Designing a minibinder for an archaeal TATA-box-binding protein

The target is an archaeal TATA-box-binding protein, with this sequence: MGLINEDINVQNIVVTEQLNNPIDVNALGKFEKKGFKYNKEKFPGVFFHDSIDKKITFIIFKTGKIVCTGAKSMRAVNSALTRLIKILNKLGFKVKQKKELKIRNLVVTSYIKKIPRMFELAAMLDNIEYNPEVFPGIIYREKNKEYSAAILIFKTGRIVCAGIKNIDIAKRAISDFQKKIILNKNKDTNSQSLASQDFF

The starting minibinder, and first parent sequence: MRRPVSRELLQYLLASVMALSDLDEEERERWLRSAIREVRRQVGDRRVARQVIHILRRAKENAENEQEIGVLLARLLQYG

A model of the two together, with the target as the first chain:
């Protein structure tokens, strides 16, 4: 029985870090040729794309808070942060990490074989949002004694677990969801004979 | 193959959405107006632009709800 997919991929990691000191974002924003983009009329933080891992984007706030997005591993986060700190110091900003990294969000993906049609799936589940004119996937929210998580489900069988900070919780949420789908699929075999009588 | 949202725009949207909790309400409104303008300017497919703008409005409304922001991040990632 290969209906439960154990292949989980990290799509995006969001981390925050704190520098030891505030930073002059107006001065930093003058280094546009070094990749620092700042327009306080649009956004109060300085944007910087990592030069090695181009998927990684930093936002640097005047308080010294750094938001890091786009990484697919913590190794990539740490490498990119090291590069950023070196660049900032070369430019004269004299900063260090406080080493207070916090994972703020994880987005992970997986796949379910033989997923029901989206209409049928939406009818099976509570706590769902499904408006295909707005977003093609079902958004399913699970909250129980052990965790709270959201799962996006697409007609291809692709699923995306989001709104969590721990990959083990993501694995549990995905496993629980797949199990729920399997149980309802068994009931659906009996319902198919009843569904043919919906003309009344 | 053409992407519905450019990599550069998507990176900006993803990062700024995740940072909304660090903004006050005036900064969030200014961000939203600017972000909508950029989506309308850069996203040629009008249906995709409308879908992305809806996500951005939800993000402003839920700026301090970390779980909902994570869901909206995942929705944005589907356009990359």
């Amino acid at each position: 029985m290969g209906l439960i997919n154990e292949d989980i991929n990290v799509q995006n990691i969001v981390v925050t870090e704190q520098l030891n000191n505030p930073i002059d974002v107006n001065a930093l924003g003058k280094f546009e040729k070094k990749g620092f983009k700042y327009n306080k009329e649009k956004f109060p933080g300085v944007f910087f794309h990592d030069s090695i891992d181009k998927k990684i984007t930093f936002i640097i706030f005047k308080t010294g808070k750094i938001v890091c997005t786009g990484a697919k591993s913590m190794r990539a986060v740490n490498s990119a942060l090291t590069r950023l700190i070196k660049i900032l110091n070369k430019l004269g900003f004299k900063v260090k990490q406080k080493k207070e990294l916090k994972i703020r969000n994880l987005v992970v993906t997986s796949y379910i074989k033989k997923i029901p049609r989206m209409f049928e799936l939406a009818a099976m589940l509570d706590n769902i949002e499904y408006n295909p004119e707005v977003f093609p996937g079902i958004i399913y929210r699970e909250k129980n004694k052990e965790y709270s998580a959201a799962i996006l489900i697409f007609k291809t069988g692709r699923i995306v677990c989001a709104g969590i900070k721990n990959i083990d919780i993501a694995k549990r949420a995905i496993s629980d969801f797949q199990k729920k789908i399997i149980l309802n699929k068994n009931k659906d075999t009996n319902s198919q004979s009843l569904a043919s009588q919906d003309f009344f | 193959m053409r992407r519905p949202v450019s990599r550069e725009l998507l990176q900006y949207l993803l990062a700024s959405v995740m940072a909304l909790s660090d903004l006050d309400e005036e900064e969030r409104e200014r961000w939203l107006r600017s972000a909508i303008r950029e989506v309308r300017r850069q996203v040629g497919d009008r249906r995709v632009a409308r879908q992305v703008i809806h996500i951005l409005r939800r993000a402003k409304e839920n700026a301090e709800n970390e779980q909902e922001i994570g869901v909206l991040l995942a929705r944005l990632l589907q356009y990359g």

Every structure and binding outcome here is a computational prediction, not a measurement.

Should the Q51F/E68K candidate bind worse than the parent sequence? No, it is predicted to bind about as well, and the parent stays. On binder helix 3, F51 keeps the glutamine's contact with target V134 and adds E133. On helix 4, K68 gives up the salt bridge to target R141 and finds no lasting partner, which suggests that this bridge is dispensable.

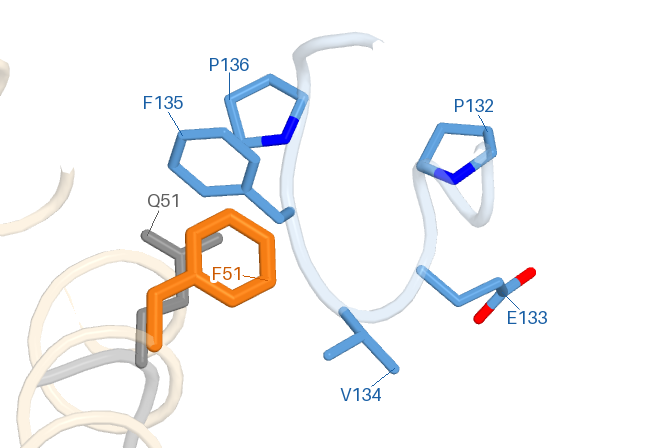
Q51F near target E133, V134 and F135, with the old side chain gray, the new one orange and target residues blue. These views use one predicted model apiece and draw its polar contacts as dashes; only those that persist from model to model count as bonds in the text.

Is E8R/R75Y an upgrade or a downgrade? A large predicted downgrade, so it is dropped. In the parent, E8 on helix 1 has no regular partner, while R75 on helix 4 lies against target F135 and I139. The candidate cannot be placed reliably on the target. A rigid ring may fit poorly where a flexible chain lay, but the charge reversal at position 8 could also be responsible.

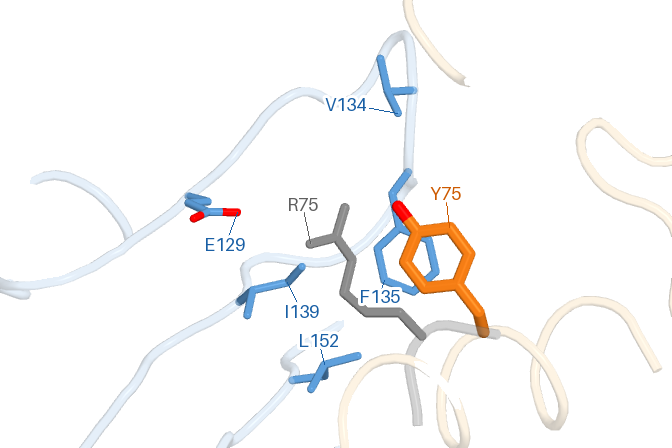
R75Y with target F135, I139 and L152.

Which way does E8D/Q78E move binding? Neither way in the prediction, and the parent stays. D8, like E8, makes no persistent contact. On helix 4, E78 still rests against target F135 and F154, and a salt bridge to target R158 replaces the glutamine's hydrogen bond. That arginine appears to accept a neutral or an acidic partner.

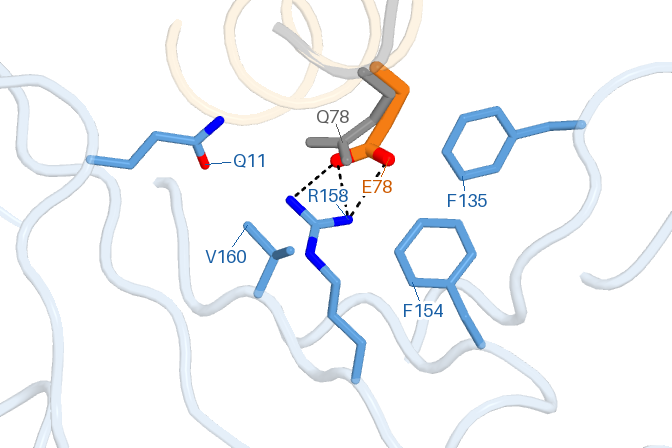
Q78E with target F135, F154 and R158.

Would A19I/Q51E bind less well than the parent sequence? Yes, it is predicted to, and it is set aside. A19 on helix 1 touches target F61; isoleucine also reaches F43, I59 and V67, while binder L23 loses F61. E51 stays against target V134. The branched side chain may displace its neighbor, or the new charge may sit badly beside valine. Either way, extra contacts do not guarantee a gain.

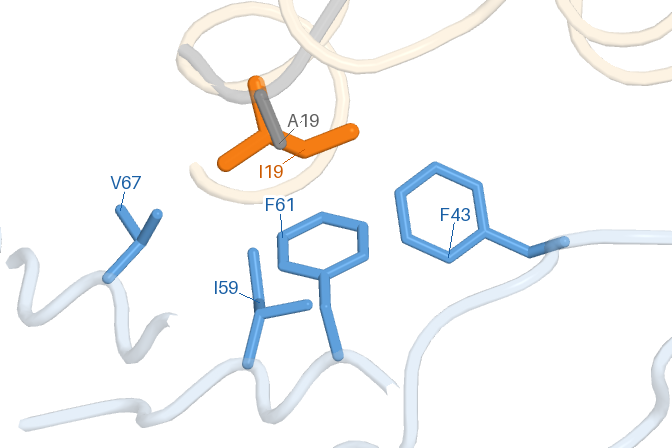
A19I among target F43, I59, F61 and V67.

Is A15Y/Q78F a step up or down? A step down in predicted binding, so the parent stays. A15 on helix 1 sits against target T57 and I59. Tyrosine hydrogen-bonds to T57 and reaches T69 but leaves I59, and binder Q11 loses target H49 and the K54 backbone. F78 lies against target F135, P136 and F154 but cannot hydrogen-bond to R158. Either the bulk at 15 or the lost polar contact at 78 could explain the decline.

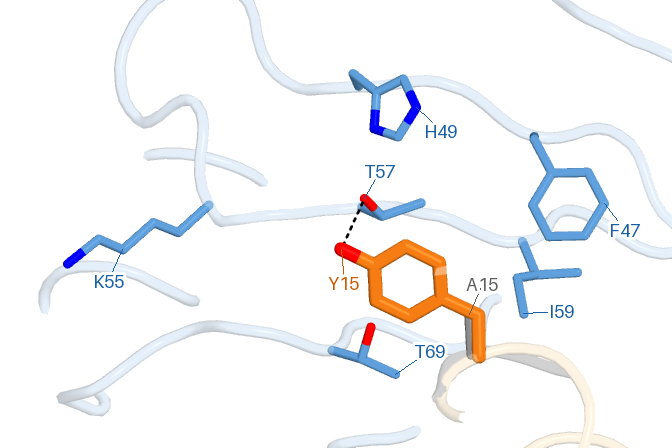
A15Y with target T57, I59 and T69.

In which direction does A15K/E27P shift binding? No shift is predicted, and neither edit is kept. K15 retains target T57 and I59, adds F47 and hydrogen-bonds to T57, while P27 on helix 2 loses the glutamate's contact with target P44. Binder Q11 loses the same contacts as with A15Y, so that loss alone is unlikely to explain the previous result. Position 15 evidently has room for a long, flexible chain.

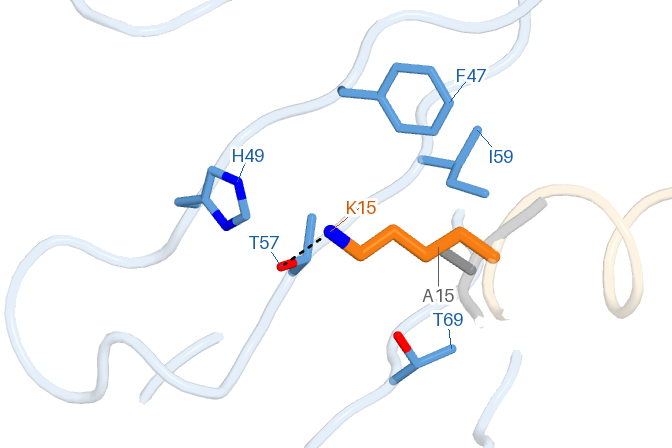
A15K with target F47, T57 and I59.

Should E27L/Q78D bind more weakly than the parent sequence? No, predicted binding is similar, and the parent stays. L27 only grazes target P44, again suggesting that position 27 matters little. The short D78 no longer lies against target F135 and F154, but forms a salt bridge with R158. A polar link to the arginine may matter more here than contact with the rings.

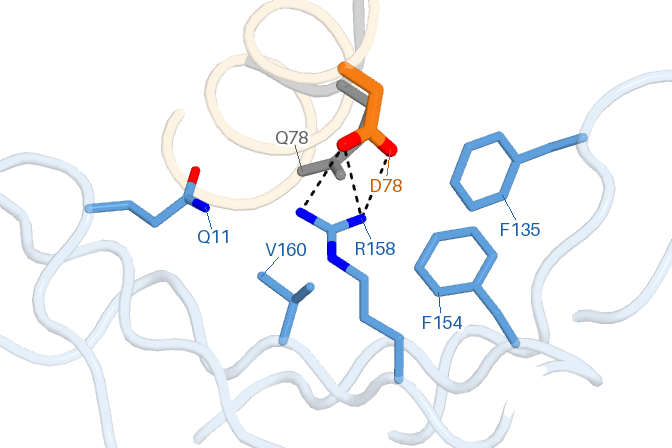
Q78D with target F135, F154 and R158.

Is V71E/Q78E an upgrade or a downgrade? A predicted downgrade, and it is discarded. The model gives no dependable arrangement for the complex. In the parent, V71 on helix 4 meets target I139, and Q78 reaches R158. Since Q78E is tolerated alongside E8D, V71E is the likelier cause, probably because it presses a charge against a hydrophobic side chain.

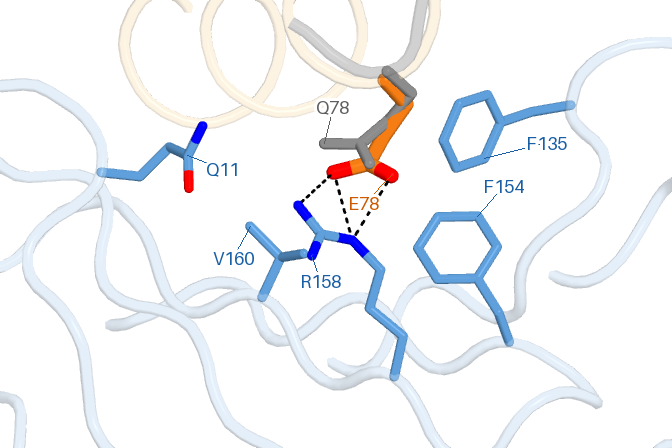
Q78E with target F135, F154 and R158.

Which way does binding go with W31V/A74D? Downward in the prediction, so the parent stays. W31 on helix 2 normally lies against target F43, and A74 on helix 4 against target V107. The candidate's position on the target is uncertain. Valine may be too short to reach F43, and aspartate would be costly to bury against V107, but the effects cannot be separated.

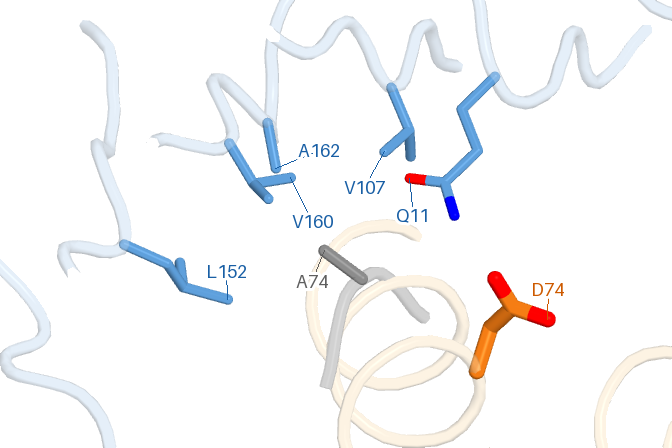
A74D, overlaid on the parent's pose, with target V107, L152 and V160.

Would M18I/E66D bind worse than the parent sequence? Yes, according to the prediction, and it is dropped. M18 on helix 1 spans target V14, T69 and N105. E66 on helix 4 forms salt bridges with target R104 and K165, and its backbone hydrogen-bonds to N105. No trustworthy placement emerges for the candidate. Both edits shorten a side chain, so either could leave its partners out of reach.

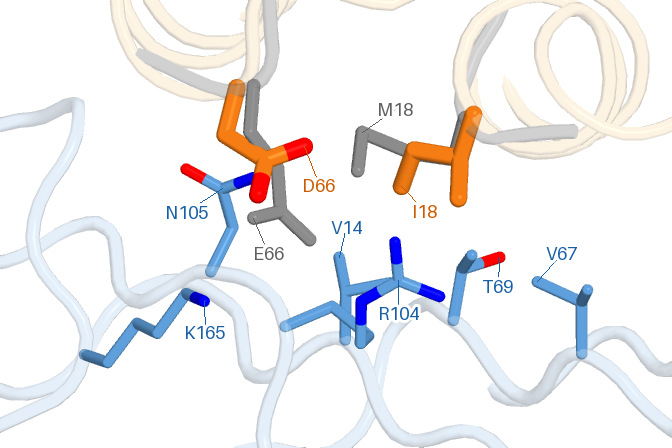
M18I/E66D, overlaid on the parent's pose, with target V14, T69, R104, N105 and K165.

Is A15D/L23F a gain or a loss? A predicted loss, and the parent stays. L23, in the loop after helix 1, normally nestles among target F43, P44 and F61, where phenylalanine may be too large. Aspartate at 15 would put a charge near target I59 without the long nonpolar stem of lysine. Both explanations are tentative, because the candidate has no reliable modelled position.

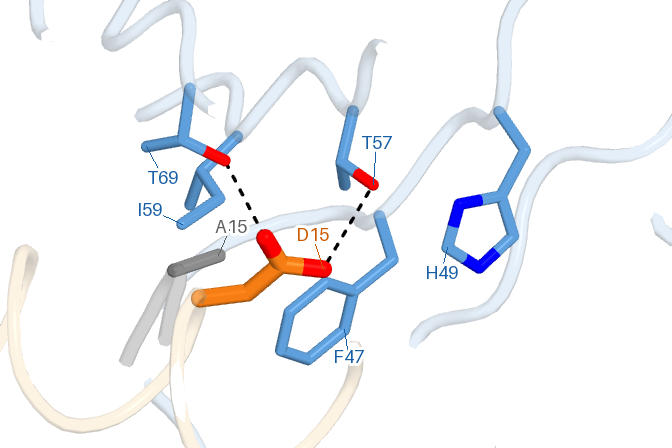
A15D with target F47, T57 and I59.

In which direction does A19E/E66D move binding? It is predicted to stay level, and neither edit is kept. E19 retains target F61, adds V67 and forms salt bridges with K65 and R104, while binder D22 stops nestling against F61 and K65. D66 preserves the salt bridges to target R104 and K165. This points toward M18I as the problem in M18I/E66D, although E19 could be compensating here.

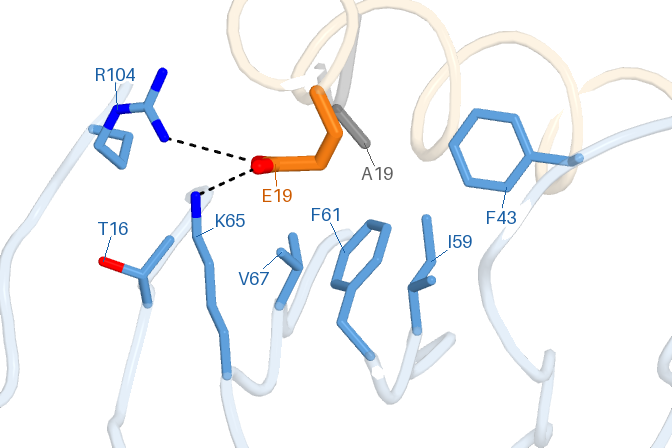
A19E with target F61, K65, V67 and R104.

Should R7H/W31H bind less well than the parent sequence? No, it is expected to bind much the same, and the parent stays. On helix 1, H7 touches target K55, where arginine had no settled contact. H31 still meets target F43, so a smaller ring seems able to stand in for tryptophan. Elsewhere, binder V71 gains target A150 while binder S16 loses F43.

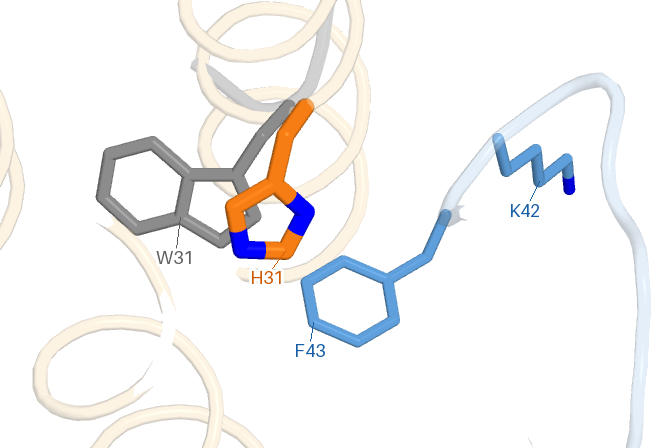
W31H beside target K42 and F43.

Is L23M/E68L an upgrade or a downgrade? A large predicted downgrade, so it is dropped, and its placement on the target is unresolved. The edits replace the leucine among target F43, P44 and F61 and the glutamate paired with target R141. Losing that salt bridge is tolerated in Q51F/E68K, whereas both candidates that replace L23 decline. Leucine's shape may therefore matter at 23, though a separate cost from L68 remains possible.

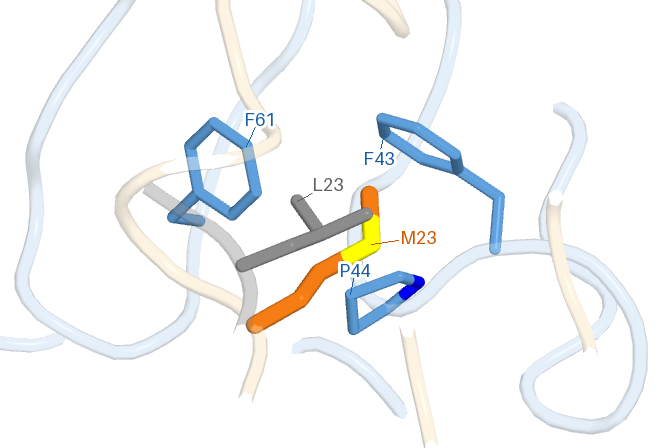
L23M, overlaid on the parent's pose, with target F43, P44 and F61.

Which way does D22E/R75Q move binding? Sharply upward in the prediction, and this candidate becomes the parent sequence. At the end of helix 1, E22 keeps the aspartate's contact with target F61 and its salt bridge to K65. Q75, like the arginine, lies against target F135 and I139. Elsewhere, binder Q51 and Q67 gain hydrogen bonds to the backbones of target P132 and G163, respectively, and binder V71 gains A150, while L73 loosens from V107.

With the edited residues keeping their partners, the contacts do not readily explain so large a gain. Glutamate's extra reach may help, as may removing a charge from a hydrophobic patch, but neither edit is tested alone.

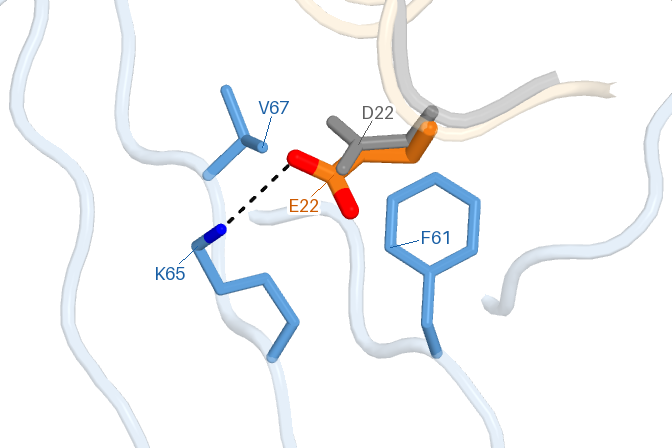
D22E with target F61, K65 and V67.

Would E8K/E66R bind worse than the new parent sequence? Yes, far worse by prediction, and it is discarded. In this parent, E8 forms a salt bridge with target K37, which K8 loses. R66 hydrogen-bonds to the target G163 backbone, but forfeits the salt bridges to R104 and K165 and brings a positive charge close to K165. Both reversals remove attraction to basic target residues, a plausible reason for the fall.

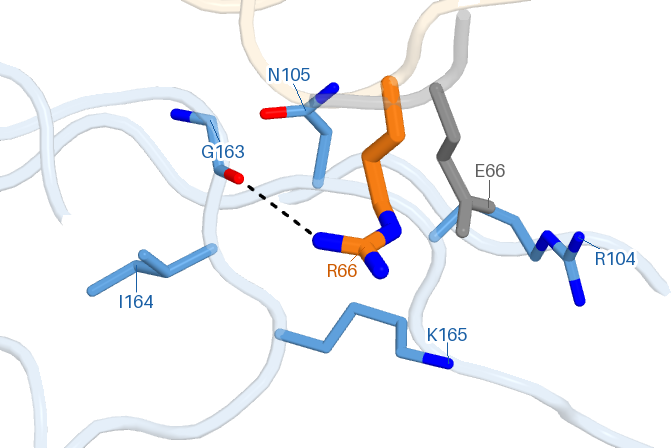
E66R with target R104, N105, G163 and K165.

Is A19G/L73F a step up or down? A step up in predicted binding, and both edits are carried forward. On helix 4, L73 only brushes target N12, V14 and V107, whereas F73 sits firmly against them and T69. G19 largely withdraws from target F43, F61 and V67, which alanine touches in this parent. Binder Q75 gains target L152, and the backbone of binder G70 hydrogen-bonds to N105. The ring probably fills spare space, though glycine may also help the binder settle.

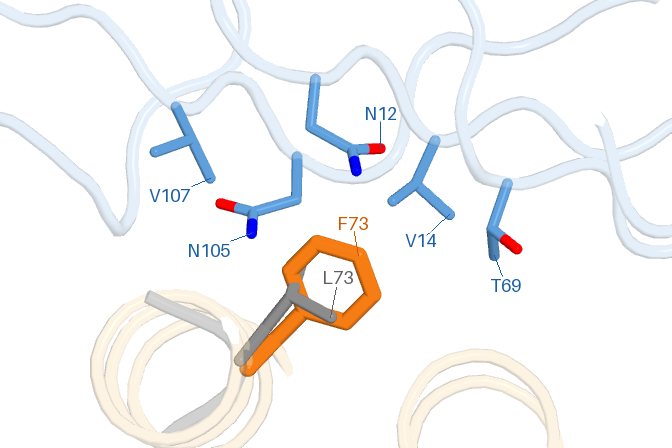
L73F with target N12, V14, T69 and V107.

The best design overall carries A19G/D22E/L73F/R75Q. It has a confidently modelled interface and is predicted to bind far better than the start: MRRPVSRELLQYLLASVMGLSELDEEERERWLRSAIREVRRQVGDRRVARQVIHILRRAKENAENEQEIGVLFAQLLQYG

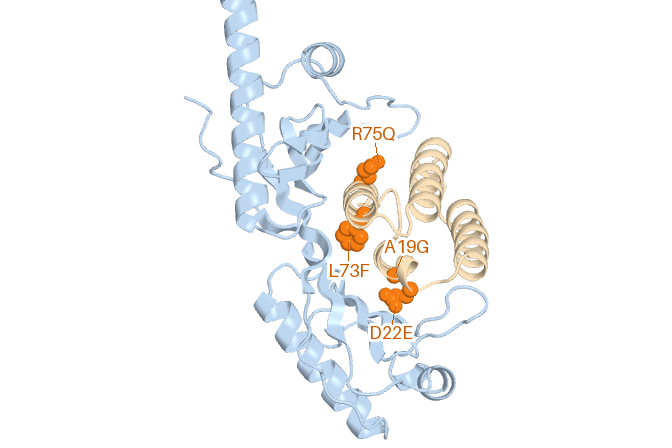
The whole final complex, with the target pale blue, the binder pale orange and side chains that differ from the start as orange spheres.

The predictions favor a binder that covers the target's hydrophobic surfaces mainly with helices 1 and 4. On one side, they favor A15 near target T57 and I59, M18 against V14 and T69, L23 among F43, P44 and F61, and a ring at 31 against F43. On helix 4, they favor nonpolar V71 near target A150, F73 and A74 against V107, and neutral Q75 against F135 and I139. Position 19 is glycine in the best design, although glutamate is tolerated in an earlier candidate.

Around these surfaces, the predictions favor acidic binder residues facing basic target ones: position 8 with K37, 22 with K65, and 66 with R104 and K165. Position 78 suits glutamine or an acid that can reach target R158, while position 27 and the salt bridge from 68 seem less important.

The predictions argue against positive charges at 8 and 66, acids at 15, 71 and 74, aromatic rings at 15, 75 and 78, isoleucine at 18 or 19, and replacing L23. Because every edit comes paired with another, these preferences for individual positions remain inferences.